# Mutating a nanobody against a cupin

A tyrosine on a short helix stood out in the target site, on a cupin from Gammaproteobacteria. The starting nanobody surrounded it with residues from its CDR1 and CDR3 loops, and CDR3 also reached the neighboring strands.

Target sequence: MNLSVENLAQVFAVLKPDLSVQQVVNEPSLYADLDKNYAGFKDHVLIAVHDFTQDWPTWECHPAGDEIVVLLAGHCEFILKTDSGDQSLLLDQQGSYVVVPKGIWHTAKIATSAKVLFITPGENTQNAEQPESR

Starting nanobody: EVQLVESGGGLVQPGGSLTLSCAASGSIKIFDVMAWYRQAPGKKRELVAGILDNGGASYMDSVKGRFTISRDNAKNSVYLQMNSLRAEDTAVYYCAAAFPYTAISNDGFPYWGQGTLVTVSS

Here is the predicted structure of the unmutated complex.
Amino acid sequence: MNLSVENLAQVFAVLKPDLSVQQVVNEPSLYADLDKNYAGFKDHVLIAVHDFTQDWPTWECHPAGDEIVVLLAGHCEFILKTDSGDQSLLLDQQGSYVVVPKGIWHTAKIATSAKVLFITPGENTQNAEQPESR
Amino acid sequence: EVQLVESGGGLVQPGGSLTLSCAASGSIKIFDVMAWYRQAPGKKRELVAGILDNGGASYMDSVKGRFTISRDNAKNSVYLQMNSLRAEDTAVYYCAAAFPYTAISNDGFPYWGQGTLVTVSS
């Protein structure tokens, strides 16, 4: 049982299918080991805070479920690829949030800086510099 | 488009030193994490060292005290200083980099260099 205070930018939380939480340190080995440690993140949710100072170089897509994106500081613009074209959503107030529907490719534009909380179903998350047109 | 280009590999005697460099080019100005991997013949690729954009570094146990990772964000570059080299350090060394995942990616690091060969032999 962990009875300490953590910072989500430094220690991420993984919500497991049984609703228990496992904590994961944000360190370089994370990028090498995450997939191995969580059964491909089937029915797992990653809860993490990231700081951004530049536009995302890639788009992301989460086919397994909806993502919640919450602005904690700064501001950012999320671009979602919808059937009717790219939709721009500006997050500019602390606590503002967007639900990114499953399967929707999205990216972010960062004019100065943003601190953002992500609550993300992790299974089969995809990244691309240019998402395929279909 | 992002490219990672490694340099500095070569043949060196046991106990010797090498510095590997990796320069990134393209649209990404700062990676959240940059890392060095290596792969010896017949072995799985393994993480050697990694460094966050704030300078926080970690190392595999067998290289601690011998290797030092560093980065220069202005040059978009990462370096691996390898001292006290041993025969078991012989491998192709790869540079890898990532922007922060907002969620788990099955692919790990999205950006990789072509590799540079380090041979430690008498």

All structures and binding effects here were computed, and none was tested experimentally. Numbering runs sequentially along each chain rather than by an antibody scheme. Each round began from the best design so far, called the reference.

## Round 1

In CDR3, Phe99 to Ile, Ser105 to Ile, Phe109 to Tyr and Tyr111 to Val came together. Phe99 had rested against target Phe52, Gln54, Trp56 and Pro57, and Phe109 against target Tyr31; the other two made only marginal contact.

The prediction classed this mutant as strongly affinity-reducing. No reliable pose emerged, so the loss could not be traced to particular contacts.

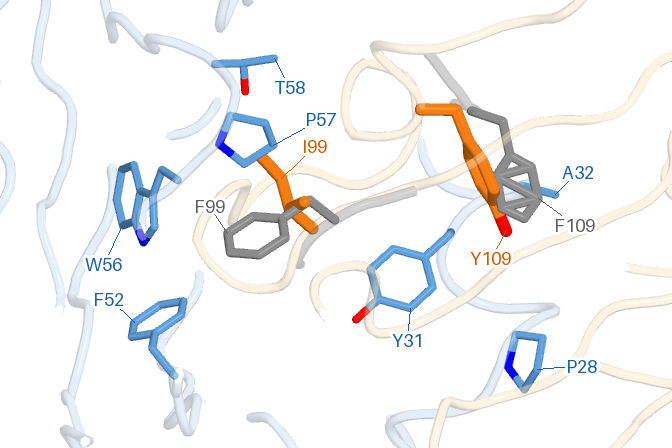
Phe99 to Ile and Phe109 to Tyr, with old side chains gray, new ones orange, and target residues including Tyr31, Trp56 and Pro57 blue. Each close-up shows one of several predicted models, with close polar atoms joined by dashes; the text goes by what most predictions agree on, which may be fewer bonds.

## Round 2

Leu52 to Phe changed a CDR2 residue that had leaned on target Pro28.

Think of it as a predicted upgrade to binding; it became the reference. The new ring spanned target Asn26, Glu27, Pro28 and Tyr31, and binder Ser58 gained a hydrogen bond to the backbone of target Ser29. A broad aromatic face probably covered the start of the helix better than leucine could.

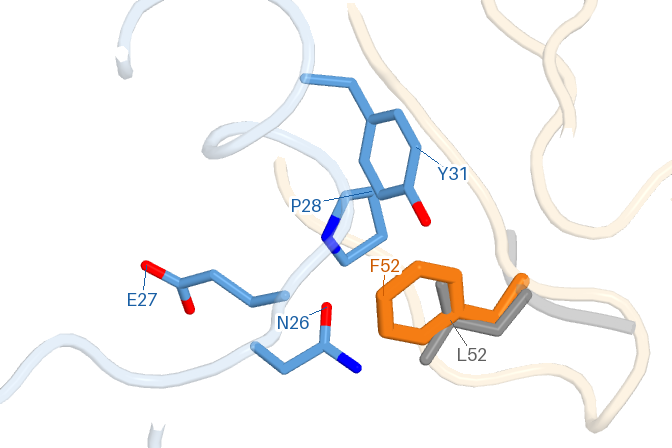
Leu52 to Phe beside target Asn26, Glu27, Pro28 and Tyr31.

## Round 3

Phe99 to Ile was paired with Tyr111 to Asn. In the reference, Phe99 touched target Pro57, while Tyr111 met target Thr58 and hydrogen-bonded to Glu129.

Under these mutations, the modeled interface became weaker. Ile99 still reached Pro57, but Asn111 made no lasting contact, perhaps because it was too short.

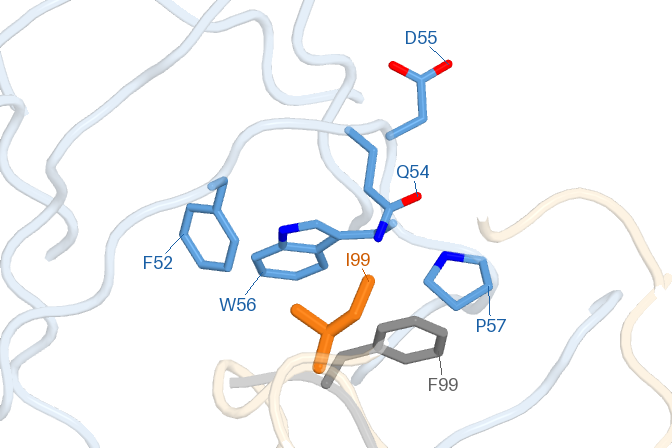
Phe99 to Ile near target Gln54, Trp56 and Pro57.

## Round 4

This round combined Ile28 to Leu in CDR1, Ala57 to Pro in CDR2, and Pro100 to Ala and Ser105 to Thr in CDR3. Ile28 had touched target Pro57, and Ala57 had grazed target Pro28. Pro100 had engaged target Tyr31, His50 and Phe52, and Ser105 had hydrogen-bonded to target Asn127.

Against the reference, predicted binding was worse. Leu28 lost its contact, Ala100 no longer reached target Phe52, and the hydrogen bonds to His50 and Asn127 disappeared. Any of these losses could have contributed.

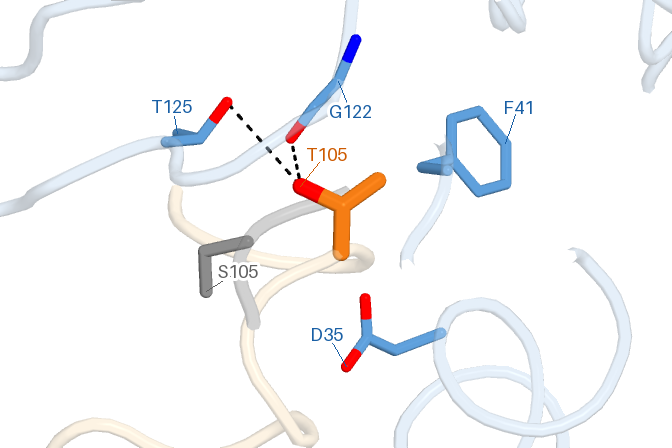
Ser105 to Thr near target Asp35 and Thr125, with the old binder superimposed on the new pose.

## Round 5

Thr102 to Ile altered a CDR3 residue that had only brushed target Tyr31, Glu60 and Asn127.

This binder was expected to hold the target more loosely. Ile102 merely skimmed Tyr31, so it may have given up a hydroxyl near polar groups without gaining useful packing.

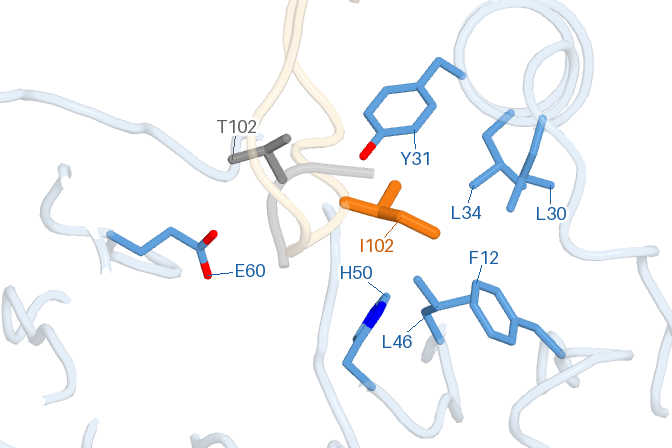
Thr102 to Ile among target Tyr31, His50 and Glu60.

## Round 6

Ser105 to Arg replaced the small CDR3 side chain that hydrogen-bonded to target Asn127.

The computed classification was affinity-reducing. Arginine lay against Asn127 without that bond, and binder Tyr111 lost its bond to target Glu129. The missing polar contacts plausibly explained the decline.

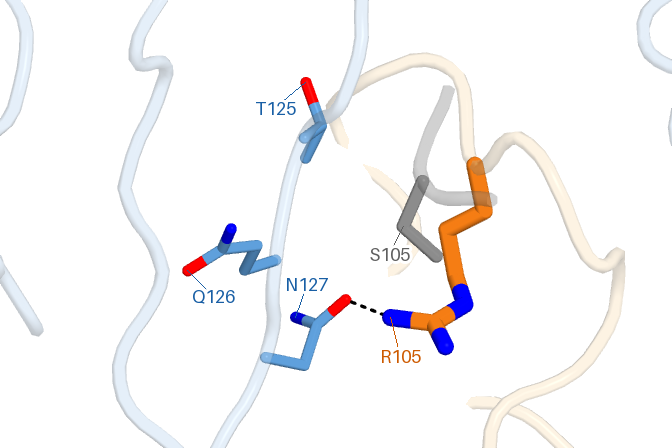
Ser105 to Arg beside target Thr125, Gln126 and Asn127.

## Round 7

Gly56 to Val in CDR2 accompanied Pro100 to Lys, Ser105 to Arg and Asn106 to Lys in CDR3. Pro100 had sat against target His50 and Phe52, and Ser105 had bonded to target Asn127. Gly56 and Asn106 were peripheral.

The set amounted to a predicted upgrade, and all four mutations were carried forward. Lys100 kept the packing and bonded to the backbone of target Asp51, though the bond to His50 was lost. Arg105 this time bonded to Asn127, while Val56 and Lys106 stayed peripheral. Lysine's reach may have helped, but was not tested alone. Arg105, unfavorable by itself, was perhaps outweighed or accommodated by its partners.

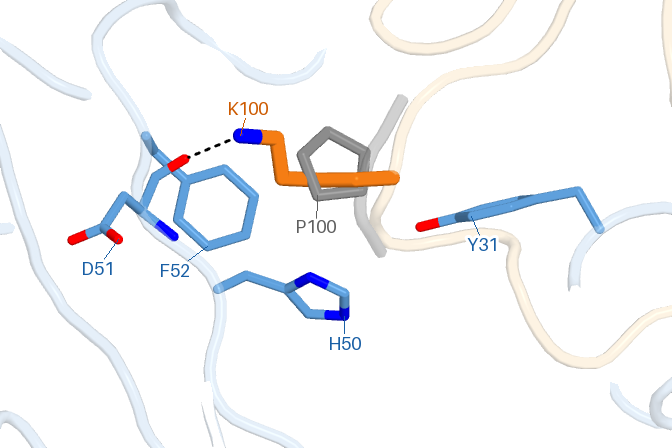
Pro100 to Lys with target Tyr31, His50, Asp51 and Phe52.

## Round 8

Binder Phe52 to Gln and Phe109 to Val replaced two rings at the target helix. The first had covered Asn26, Glu27, Pro28 and Tyr31, and the second Tyr31 and Ala32.

With this pair, the predicted interface became far weaker. Gln52 hydrogen-bonded to Asn26 and still touched Pro28, but Val109 had no stable contact, and binder Val33 also left Tyr31. New polar bonds apparently could not compensate for uncovering the tyrosine.

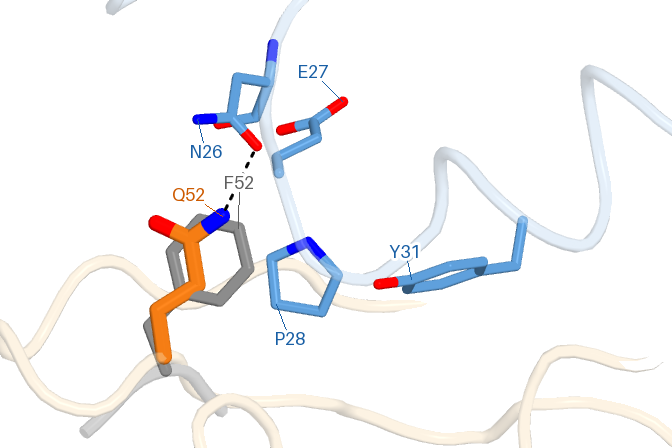
Binder Phe52 to Gln beside target Asn26, Pro28 and Tyr31.

## Round 9

Tyr101 to Pro and Ala103 to Leu changed the middle of CDR3. Tyr101 had contacted target Phe52, Trp56 and Pro57 and bonded to Thr58; Ala103 had touched only target Tyr31.

Compared with the reference, modeled binding was better, and both mutations were kept. Leu103 nestled among target Phe12, Leu30, Tyr31 and Leu34. Pro101 retained the Trp56 contact, and its backbone bonded to target Asn127. Filling a hydrophobic pocket was a likely benefit, although proline may also have helped by stiffening the loop.

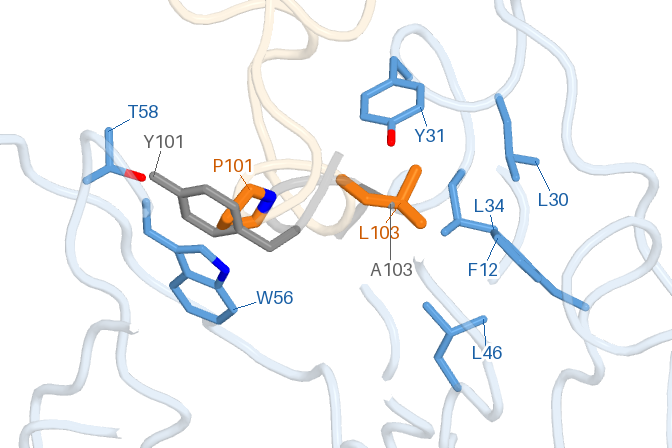
Tyr101 to Pro and Ala103 to Leu with target Phe12, Leu30, Tyr31, Leu34 and Trp56.

## Round 10

The mutations were Lys29 to Phe in CDR1, Ser58 to Glu in CDR2, and Phe99 to Tyr and Leu103 to Lys in CDR3. Lys29 had touched target Gln54 and, like Phe99, Pro57. Ser58 had skirted the start of the helix, and Leu103 had occupied the pocket.

This variant was predicted to bind more loosely. Lys103 left the pocket for a salt bridge with target Glu60. Glu58 bonded to target Ser29 but approached the like-charged Glu27, while Phe29 and Tyr99 preserved their predecessors' contacts. Lost burial and charge repulsion may have outweighed the new bonds.

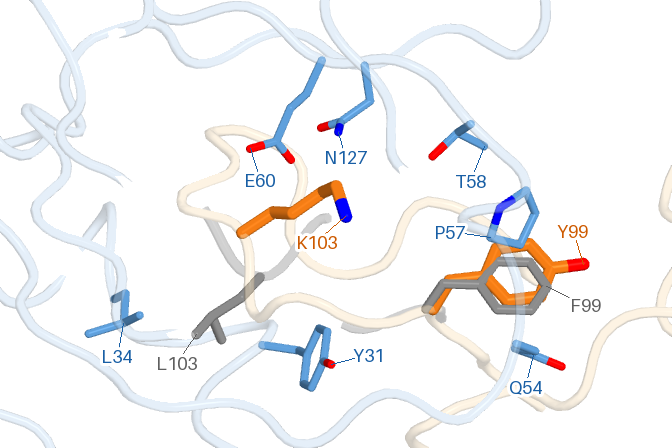
Leu103 to Lys and Phe99 to Tyr with target Tyr31, Leu34, Pro57 and Glu60.

## Round 11

Ile104 to Tyr enlarged a CDR3 side chain lying against target Leu46, Thr120, Gly122 and Thr125.

The model placed this mutant in the affinity-reducing class. Tyrosine met the same residues, but binder Leu103 lost target Leu30, and binder Phe109 lost target Ala32. The extra bulk probably disturbed nearby packing.

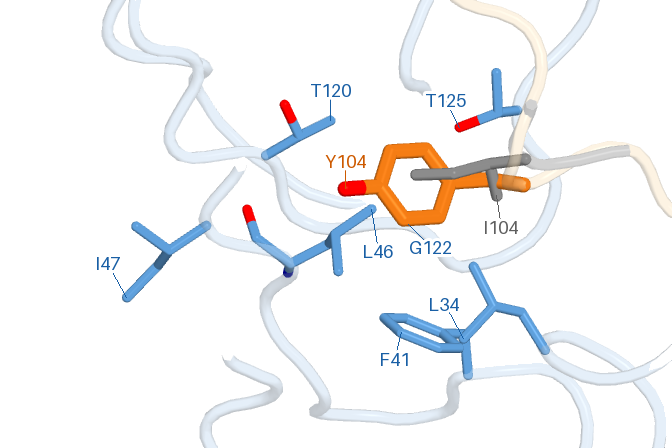
Ile104 to Tyr among target Leu46, Thr120, Gly122 and Thr125.

## Round 12

Gly50 to Tyr in CDR2 came with Phe99 to Val in CDR3. Gly50 had scarcely reached target Pro28, and Phe99 had rested on target Pro57.

Think of this pair as a large downgrade to predicted binding. Tyr50 pressed against Pro28 and Val99 kept Pro57, yet binder Lys29 lost target Gln54 and Pro57, and framework Leu47 lost target Ser29. Either size change might have unsettled the fit.

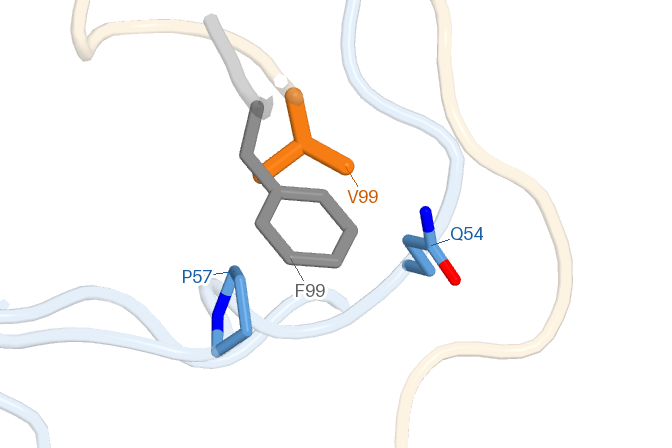
Phe99 to Val beside target Gln54 and Pro57.

## Round 13

Phe99 to Ile was combined with Lys100 to Asn. Phe99 had touched target Pro57, while Lys100 had lain along target His50 and Phe52 and bonded to the Asp51 backbone.

Under these changes, the computed interface became much weaker. Ile99 contacted target Gln54 and Pro57, but Asn100 made only glancing contacts, and binder Leu103 lost target Leu30 and Leu34. Asparagine probably lacked lysine's reach, though Ile99 may have shared the blame.

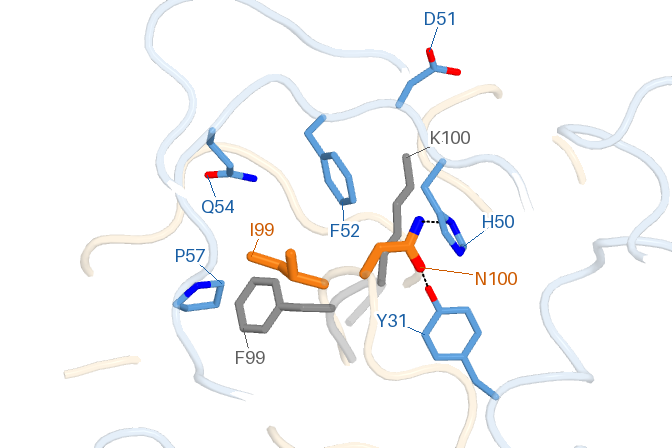
Lys100 to Asn and Phe99 to Ile with target His50, Asp51, Phe52 and Pro57.

## Round 14

Binder Phe52 to Lys was tried with Tyr111 to His. Phe52 had covered the start of the target helix, including Tyr31, and Tyr111 had bonded to target Glu129.

The resulting binder was expected to bind far more loosely. Its pose shifted: Lys52 bonded to target Asn26 and touched Pro28 but missed Tyr31, and His111 lost the Glu129 bond. As with glutamine, a flexible polar chain at position 52 seemed a poor substitute for the ring.

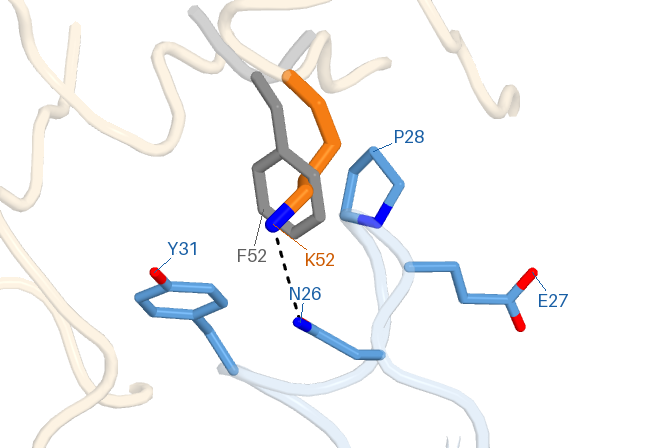
Binder Phe52 to Lys beside target Asn26, Glu27, Pro28 and Tyr31.

## Round 15

Pro101 to Val replaced the CDR3 residue that touched target Trp56 and bonded through its backbone to Asn127.

Against the reference, predicted binding was about equivalent, and proline stayed. Valine kept the Trp56 contact without the bond, suggesting that neither that bond nor proline's rigidity was essential.

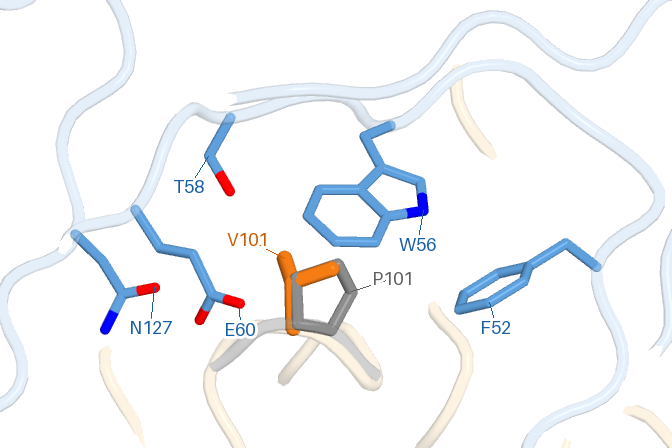
Pro101 to Val near target Trp56 and Asn127.

## What the predictions favor

The best design came from round 9 and was predicted to bind far better than the start. It carried Leu52 to Phe, Gly56 to Val, Pro100 to Lys, Tyr101 to Pro, Ala103 to Leu, Ser105 to Arg and Asn106 to Lys, and its interface was modeled with confidence.

Final nanobody: EVQLVESGGGLVQPGGSLTLSCAASGSIKIFDVMAWYRQAPGKKRELVAGIFDNGVASYMDSVKGRFTISRDNAKNSVYLQMNSLRAEDTAVYYCAAAFKPTLIRKDGFPYWGQGTLVTVSS

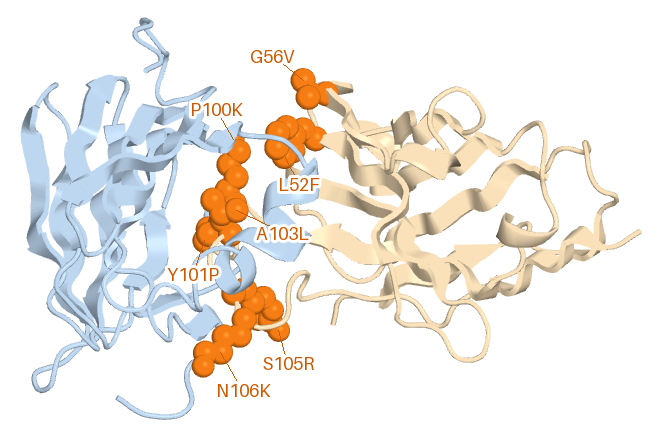
The final complex, with the target pale blue, the binder pale orange and the mutated side chains as orange spheres.

The predictions favored hydrophobic cover around target Tyr31: phenylalanine at binder positions 52 and 109, and leucine at 103 in the adjacent pocket. Of these, only the benefit of Phe52 was isolated. Along the strands and loops, they favored a long side chain able to pack and hydrogen-bond at binder position 100, a compact nonpolar one at 101, threonine over isoleucine at 102, and isoleucine over tyrosine at 104.

They disfavored trading hydrophobic packing for hydrogen bonds or a salt bridge. Every design that replaced binder Phe99 or Tyr111 also fared worse, always alongside other mutations, so keeping those rings near target Pro57 and Glu129 was the safer choice.